Interviewer: The site is a patch of β-strands bordered by loops, where nonpolar side chains lie among polar groups, charges and exposed backbone. How does a helical binder cover the greasy parts without leaving polar atoms unpaired? The target is the UPF0235 protein DVB33_08995 from a Verrucomicrobiota bacterium, and the binder is an 83-residue minibinder.

Target sequence: MHDRKNHPSNDSSNGVTRPSLPPPAFITTQADGVTLAIKLQPRASKNEIGESLGCQLRVKVTAAPVDSAANEALLHLLAETLDHPRSKMELIRGHTARQKIVKIYGITAAAIAQRLVGE

Starting binder: SELERRLRRRARETIAAQREIAEEVGGKALEYWFIFANQVRYVVERAIAEGGEDARRFVAEARREIEELEDMFMEALEEEAAQ

Backbone model:
């Protein structure tokens, strides 16, 4: 077992001196906004933002992925979690699929990463 | 190492192969190309840096996800080009 992850700084809570981390793979800067690559886990017990696995952020929803209710739950969760207006968010792909792409205007990739990683 | 250099070169070639048409077509195709390029690059660098069972599991899942994204990219190219 390597202990490389054991070194370190233990000051992950202080945002003033921490250098910017690269965004997670599910966050991509676009010319006019930021996109999130989302994979829905449908038929969950509650709506919640999960963890990233691979290059997609997992989001649990109670509805089927083909329903407009699933899309609304996703956008609502993102707006609340990011403290960012839902009117600045658009589902640009995957209206009836588990793999979805959400575009968000008026916020940086770094800010999104900070809010979704919970650091 | 030579393997690491070959992996990075393969990633750059994969990303570059679609860049010109994505830029020419624009719109959704270009947006999806940025996502594709970002994810391919991230996966290759993580695979090189970490190794081990956890990295292999991450790469396996990421490859499936990138393949789905590539399908969406190709659909967007077809929609724009069919005009």
């Amino acid at each position: 077992m390597h202990d490389r992850k054991n070194h370190p700084s233990n000051d992950s809570s202080n945002g003033v001196t921490r250098p910017s981390l690269p965004p997670p793979a599910f966050i991509t800067t676009q010319a006019d906004g930021v996109t999130l690559a989302i994979k829905l886990q449908p038929r969950a017990s509650k709506n919640e933002i999960g963890e990233s696995l691979g290059c997609q952020l997992r989001v649990k929803v109670t509805a089927a992925p083909v329903d407009s209710a699933a899309n609304e739950a996703l956008l609502h969760l993102l707006a609340e979690t990011l403290d960012h207006p839902r009117s600045k968010m658009e589902l640009i792909r995957g209206h009836t699929a588990r793999q979805k792409i959400v575009k968000i205007y008026g916020i940086t990739a770094a800010a999104i990463a900070q809010r979704l990683v919970g650091e | 190492s030579e393997l690491e250099r070959r992996l990075r070169r393969r990633a750059r070639e994969t990303i570059a192969a679609q860049r010109e048409i994505a830029e020419e077509v624009g719109g959704k195709a270009l947006e999806y190309w940025f996502i594709f390029a970002n994810q391919v690059r991230y996966v290759v660098e993580r695979a090189i840096a970490e190794g081990g069972e956890d990295a292999r599991r991450f790469v396996a899942e990421a490859r499936r996800e990138i393949e789905e994204l590539e399908d969406m990219f190709m659909e967007a190219l077809e929609e724009e080009a069919a005009q």

Designer: The starting design meets the site with its second and third helices. All the structures and binding outcomes here are predictions, with no experimental affinity data behind them. Each step mutates the binder and is compared with the running best, initially the starting design.

Interviewer: Claim: the I35Q/E50M variant and the running best bind the target about equally. True or false?

Designer: False; it is predicted to bind far worse, with no reliable placement on the target. Ile35, in helix 2, rests against the target's Thr28, Thr35 and Ile101, while Glu50 has no lasting contact. A polar amide plausibly suits that patch poorly, though the paired mutations prevent firm blame.

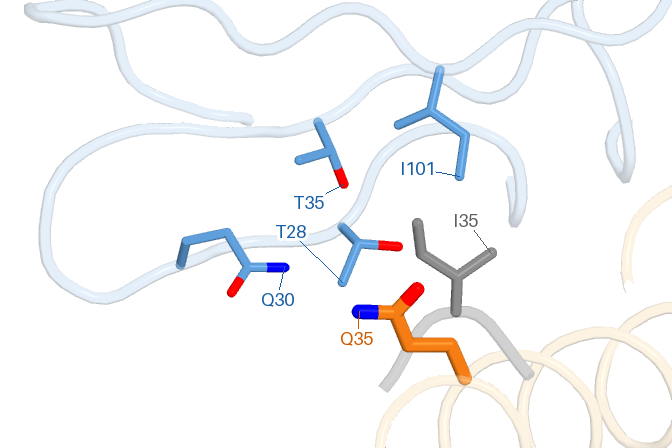
I35Q beside the target's Thr28, Gln30, Thr35 and Ile101, with the old side chain gray, the new one orange and target residues blue. Only one of the repeated predictions is pictured each time, with dashes for its possible hydrogen bonds; the text follows the consensus of the predictions, so the two can differ.

Interviewer: How would you describe the impact of Q39E/E75R on binding?

Designer: Strongly negative, by prediction, and the docking becomes uncertain. Gln39 hydrogen-bonds to the backbone of the target's Cys55, and Glu75, in helix 3, forms a salt bridge with the target's Arg93. Glutamate lacks glutamine's donor group, and Arg75 would face a like charge. Either could hurt.

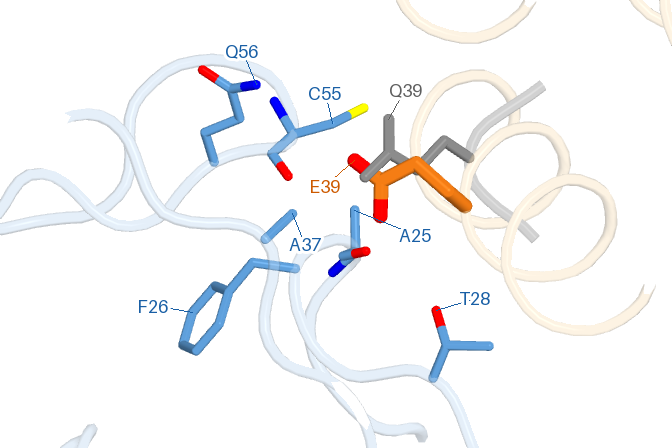
Q39E laid onto the earlier pose, near the target's Ala37, Cys55 and Gln56.

Interviewer: Summarise the binding consequence of E31K/A62R.

Designer: Greatly reduced predicted binding, without a dependable complex. Glu31 pairs with the target's Lys103 and makes a backbone hydrogen bond with its Gln30. Lysine would turn that attraction into repulsion, despite the target's acidic Asp32 nearby. Ala62 only grazes the target's Cys55, where arginine might be crowded.

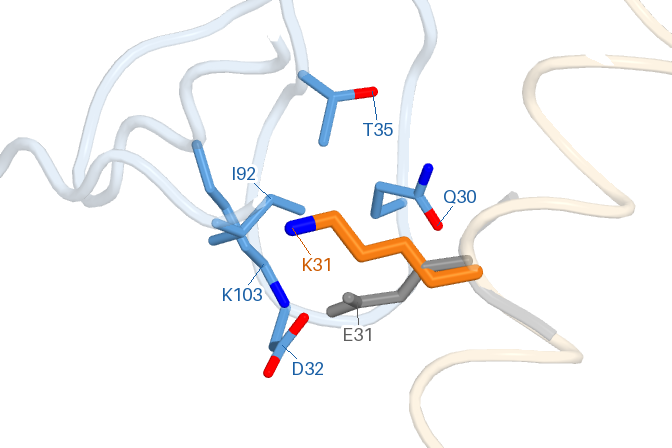
E31K laid onto the earlier pose, near the target's Gln30, Asp32 and Lys103.

Interviewer: What verdict would you give Q39R/I66L?

Designer: Unfavourable; predicted binding goes down. Arg39 keeps the backbone hydrogen bond and contact with the target's Cys55, and position 66 stays off the interface. The binder's Phe58 loses touch with the target's Gly54, but the contacts offer no clear explanation.

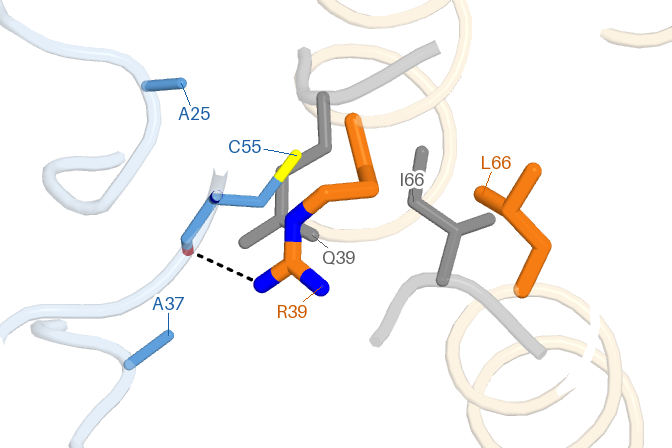
Q39R/I66L, with the target's Ala25, Ala37 and Cys55.

Interviewer: Claim: Y32R/E68Q leaves binding about equal to the running best. True or false?

Designer: False; modelled binding is far worse, and the binder finds no convincing position. Tyr32 lies against the target's Arg93 and Ile101. An aromatic ring can suit both, whereas arginine would bring positive charge beside positive charge. Glu68 merely brushes the target's Gln99, so I suspect position 32 more.

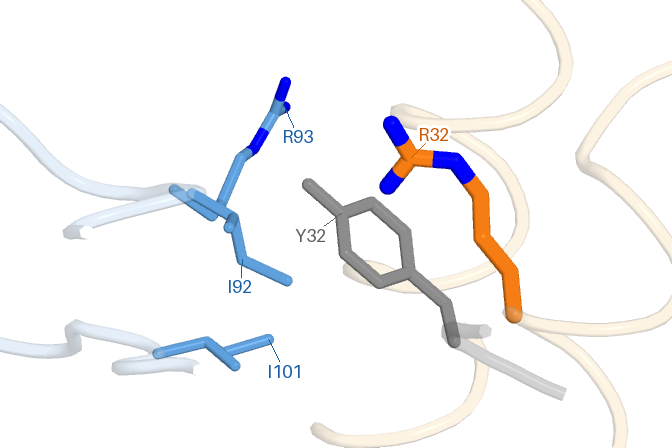
Y32R laid onto the earlier pose, near the target's Ile92, Arg93 and Ile101.

Interviewer: What impact does E31Y/A62M have?

Designer: Most likely a very negative one, with no trustworthy arrangement predicted. Tyrosine cannot replace Glu31's salt bridge to the target's Lys103. However, this variant again enlarges Ala62, so lost charge and added bulk remain entangled. The starting design is still the running best.

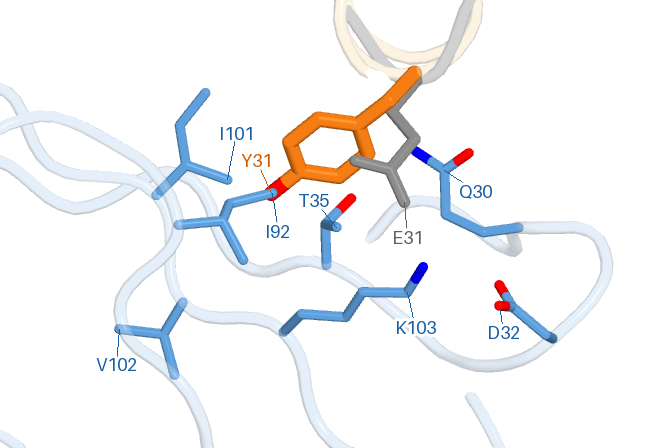
E31Y laid onto the earlier pose, near the target's Gln30, Asp32 and Lys103.

Interviewer: Sum up what F34N/Q39R does to binding.

Designer: Enhanced binding is predicted, and this becomes the running best. Phe34 simply leaned on the target's Gln30; Asn34 keeps that contact and adds a hydrogen bond, amide to amide. Arg39 still touches the target's Cys55 but loses the backbone bond. The binder's Lys28 now reaches the target's Ile92, and its Tyr42 reaches Gly54 and Cys55. Meanwhile, the binder's Tyr32 leaves the target's Ile101, and its Phe58 and Glu65 leave Gly54. Since Q39R also appeared in a poorer variant, F34N is the likelier benefit.

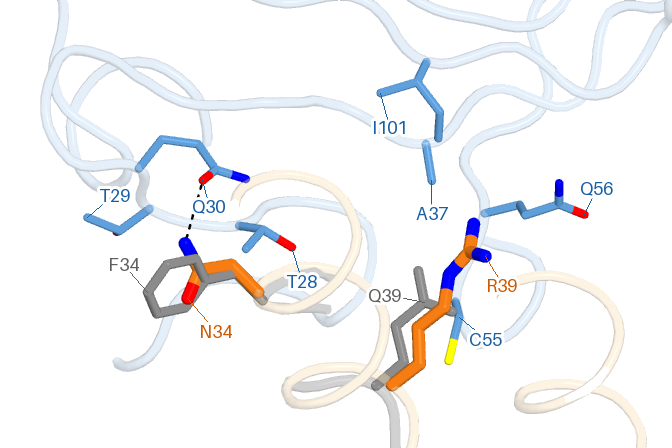
F34N/Q39R, with the target's Thr28, Gln30, Cys55 and Gln56.

Interviewer: Your verdict on K28E/F58I?

Designer: Very unfavourable; predicted binding drops sharply and the placement is unreliable. Lys28 lies against the target's Ile92, with the target's Glu90 nearby. Glutamate offers a shorter hydrocarbon stretch and could repel that acid. Phe58 no longer has a steady target contact to lose.

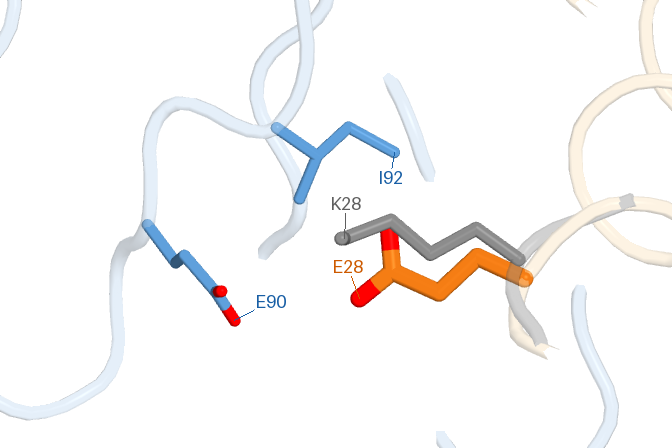
K28E laid onto the earlier pose, near the target's Glu90 and Ile92.

Interviewer: Claim: L3Q/K28E binds about as well as the running best. True or false?

Designer: False; it is expected to bind far worse, again without a settled complex. Leu3, in helix 1, makes no regular contact with the target. Two variants sharing K28E now behave alike, which points toward the loss of Lys28 without isolating it.

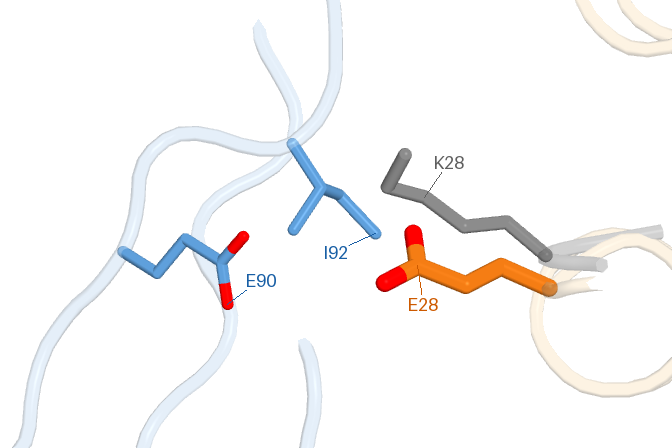
K28E laid onto the earlier pose, with the target's Glu90 and Ile92.

Interviewer: How would you describe the impact of R39Q/R63E?

Designer: Positive, according to the prediction, so both mutations join Asn34 in the running best. Restoring Gln39 recovers the hydrogen bond to the backbone of the target's Cys55. The binder's Tyr32 regains the target's Ile101, though its Tyr42 slips from Gly54. Glutamine appears to fit this loop better, but Glu63, which stays off the interface, could contribute indirectly.

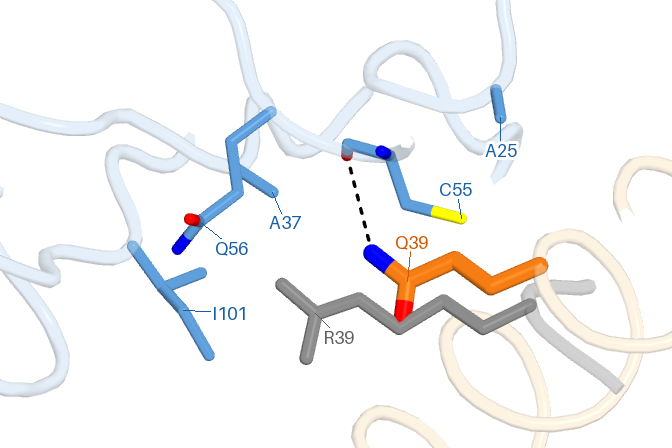
R39Q, with the target's Ala25, Ala37, Cys55 and Gln56.

Interviewer: Summarise the consequence of E31D/I35Y for binding.

Designer: Much weaker computed binding, with no credible docking. Aspartate keeps Glu31's charge but may be too short to reach the target's Lys103. Tyrosine puts a large ring where Ile35 nestles among the target's Thr28, Thr35 and Ile101. Reach, crowding or both could be responsible.

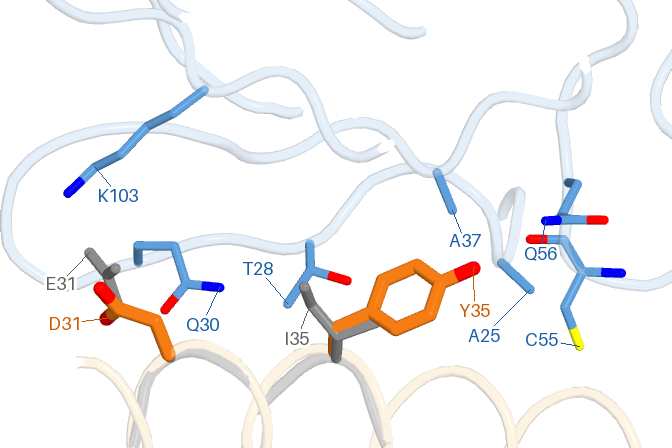
E31D/I35Y laid onto the earlier pose, near the target's Thr28, Gln30 and Lys103.

Interviewer: What verdict does Q18M/A76S get?

Designer: Neutral; predicted binding is about flat, and the running best stands. Position 18 stays clear of the target. Ser76 keeps alanine's contact with the target's Arg93 and adds a hydrogen bond. Such a bond may merely replace one to water, so it need not bring a gain.

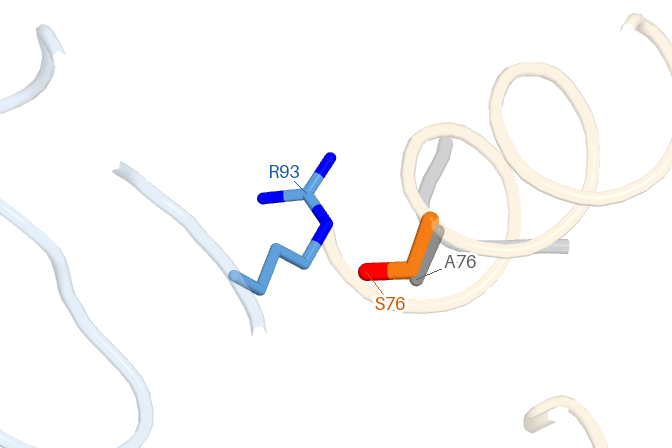
A76S beside the target's Arg93.

Interviewer: Claim: Y32L/I35W and the running best bind about equally. True or false?

Designer: False; the variant is predicted to bind far worse, and its position is uncertain. Leucine removes the ring lying against the target's Arg93 and Ile101, while tryptophan greatly enlarges Ile35, which also touches that isoleucine. Both replacements are hydrophobic, suggesting that shape matters as well as greasiness.

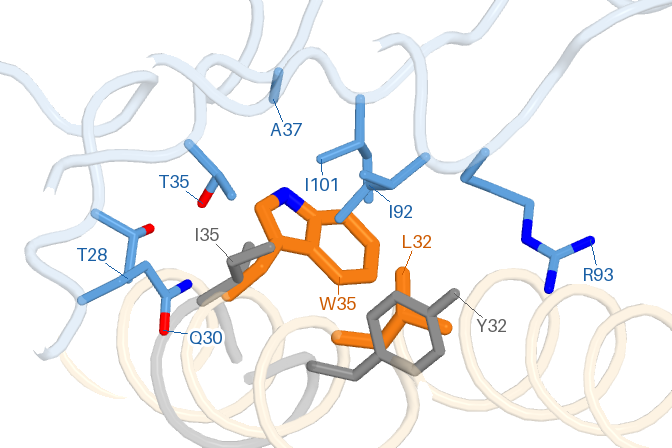
Y32L/I35W, with the target's Thr28, Thr35, Arg93 and Ile101.

Interviewer: And the impact of N34Q/N38Q?

Designer: Heavily negative in the prediction, although a complex is still modelled. Gln34 loses the hydrogen bond to the target's Gln30 and only skims it and Thr28. Asn38 bonds to the target's Thr28 and the backbone of Ala25 and Ile27. Gln38 keeps those backbone bonds and adds one to the target's Pro24, but touches Thr28 without bonding. The binder's Tyr42 also trades the target's Pro22 for Gly54. An extra methylene in each side chain seems to misplace the amides.

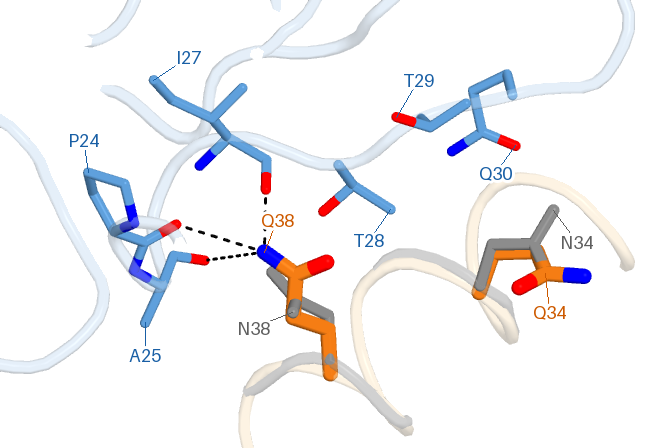
N34Q/N38Q, with the target's Pro24, Ala25, Ile27, Thr28 and Gln30.

Interviewer: Summarise the binding consequence of Y42R/M72P.

Designer: Sharply reduced predicted binding, with no dependable placement. Tyr42 covers the target's Pro22 and Ala25, a nonpolar surface well suited to a ring. Met72 now only brushes the target's Gln56 and Gln99, but proline could disrupt helix 3. I cannot separate lost packing from a damaged fold.

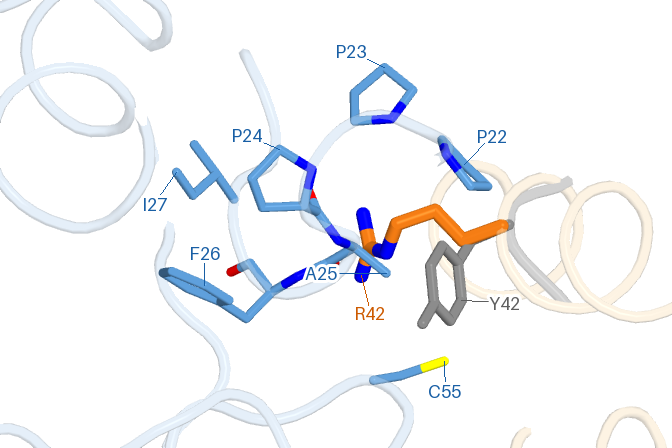
Y42R laid onto the earlier pose, near the target's Pro22, Pro23, Ala25 and Cys55.

Interviewer: What is your verdict on N38F/Q39K?

Designer: Strongly unfavourable; predicted binding falls and the docking is unresolved. Phenylalanine cannot make Asn38's hydrogen bonds to the target's Ala25, Ile27 and Thr28, and might bury those groups unpaired. Lysine also replaces the neutral amide that bonds to the target's Cys55 backbone.

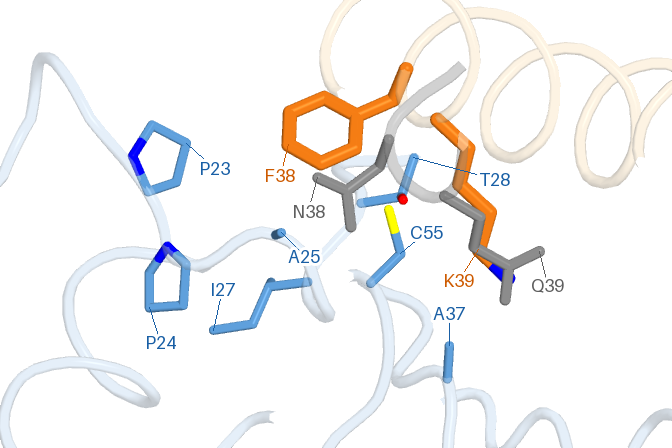
N38F/Q39K, with the target's Ala25, Ile27, Thr28 and Cys55.

Interviewer: Claim: I35N/E45I leaves binding about the same. True or false?

Designer: False; predicted binding is far worse, with no convincing complex. Asparagine is close to isoleucine in size but polar, probably a poor match for the target's Ile101 and neighbouring threonine methyl groups. Glu45's contact with the target's Pro22 is also at stake, so the blame may be shared.

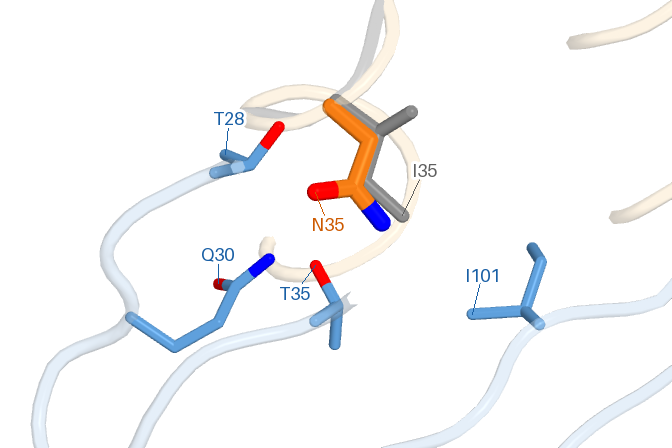
I35N laid onto the earlier pose, near the target's Thr28, Thr35 and Ile101.

Interviewer: How would you describe the impact of F58I/D71E?

Designer: Positive, by prediction, and both mutations enter the running best. Neither helix 3 position steadily contacts the target before or after. The binder's Tyr42 regains the target's Gly54, but that also happened in a poorer variant, so the contacts do not explain the gain. Seeing F58I tolerated here does strengthen the suspicion against K28E.

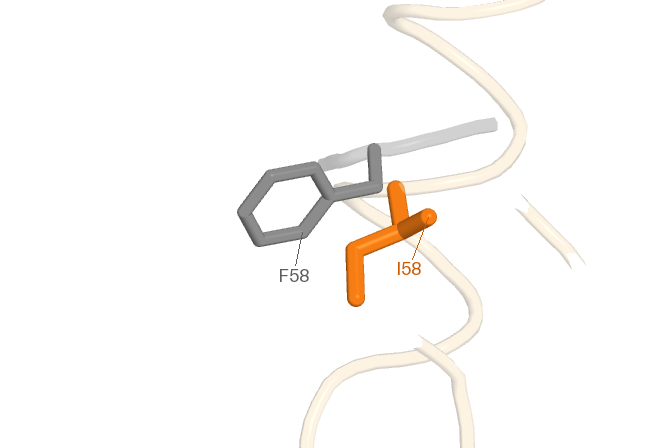
F58I, with no target residue close enough to be drawn.

Interviewer: Which design is best overall?

Designer: That one, carrying F34N/F58I/R63E/D71E relative to the start. It is predicted to bind far better than the starting design, with a confidently modelled interface.

Final binder: SELERRLRRRARETIAAQREIAEEVGGKALEYWNIFANQVRYVVERAIAEGGEDARRIVAEAEREIEELEEMFMEALEEEAAQ

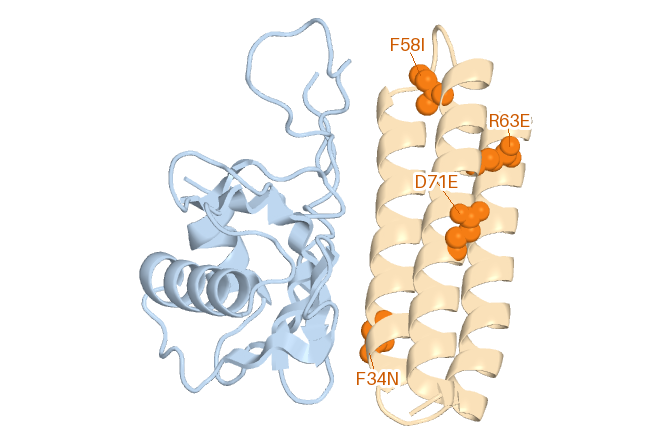
The final complex, with the target pale blue, the binder pale orange and side chains that differ from the start as orange spheres.

Interviewer: What does this target want from a binder?

Designer: The predictions favor an interface carried by helix 2, though paired mutations make each position's share an inference. For packing, they favor compact, nonpolar Ile35 against the target's Thr28, Thr35 and Ile101, with aromatic Tyr32 against its Arg93 and Ile101, and Tyr42 across its Pro22, Pro23, Ala25, Gly54 and Cys55.

For hydrogen bonds, they favor amides of matching length: Asn34 for the target's Gln30, Asn38 for its Thr28 and the Ala25 and Ile27 backbone, and Gln39 for its Cys55 backbone. Among charged residues, they favor Glu31 opposite the target's Lys103, Lys28 beside its Ile92, and a helix 3 acid near its Arg93, supplied in the final design by Glu79.

They argue against polar or oversized residues at binder position 35, longer amides at 34 and 38, charge at 39, like charges facing each other, and proline within a helix.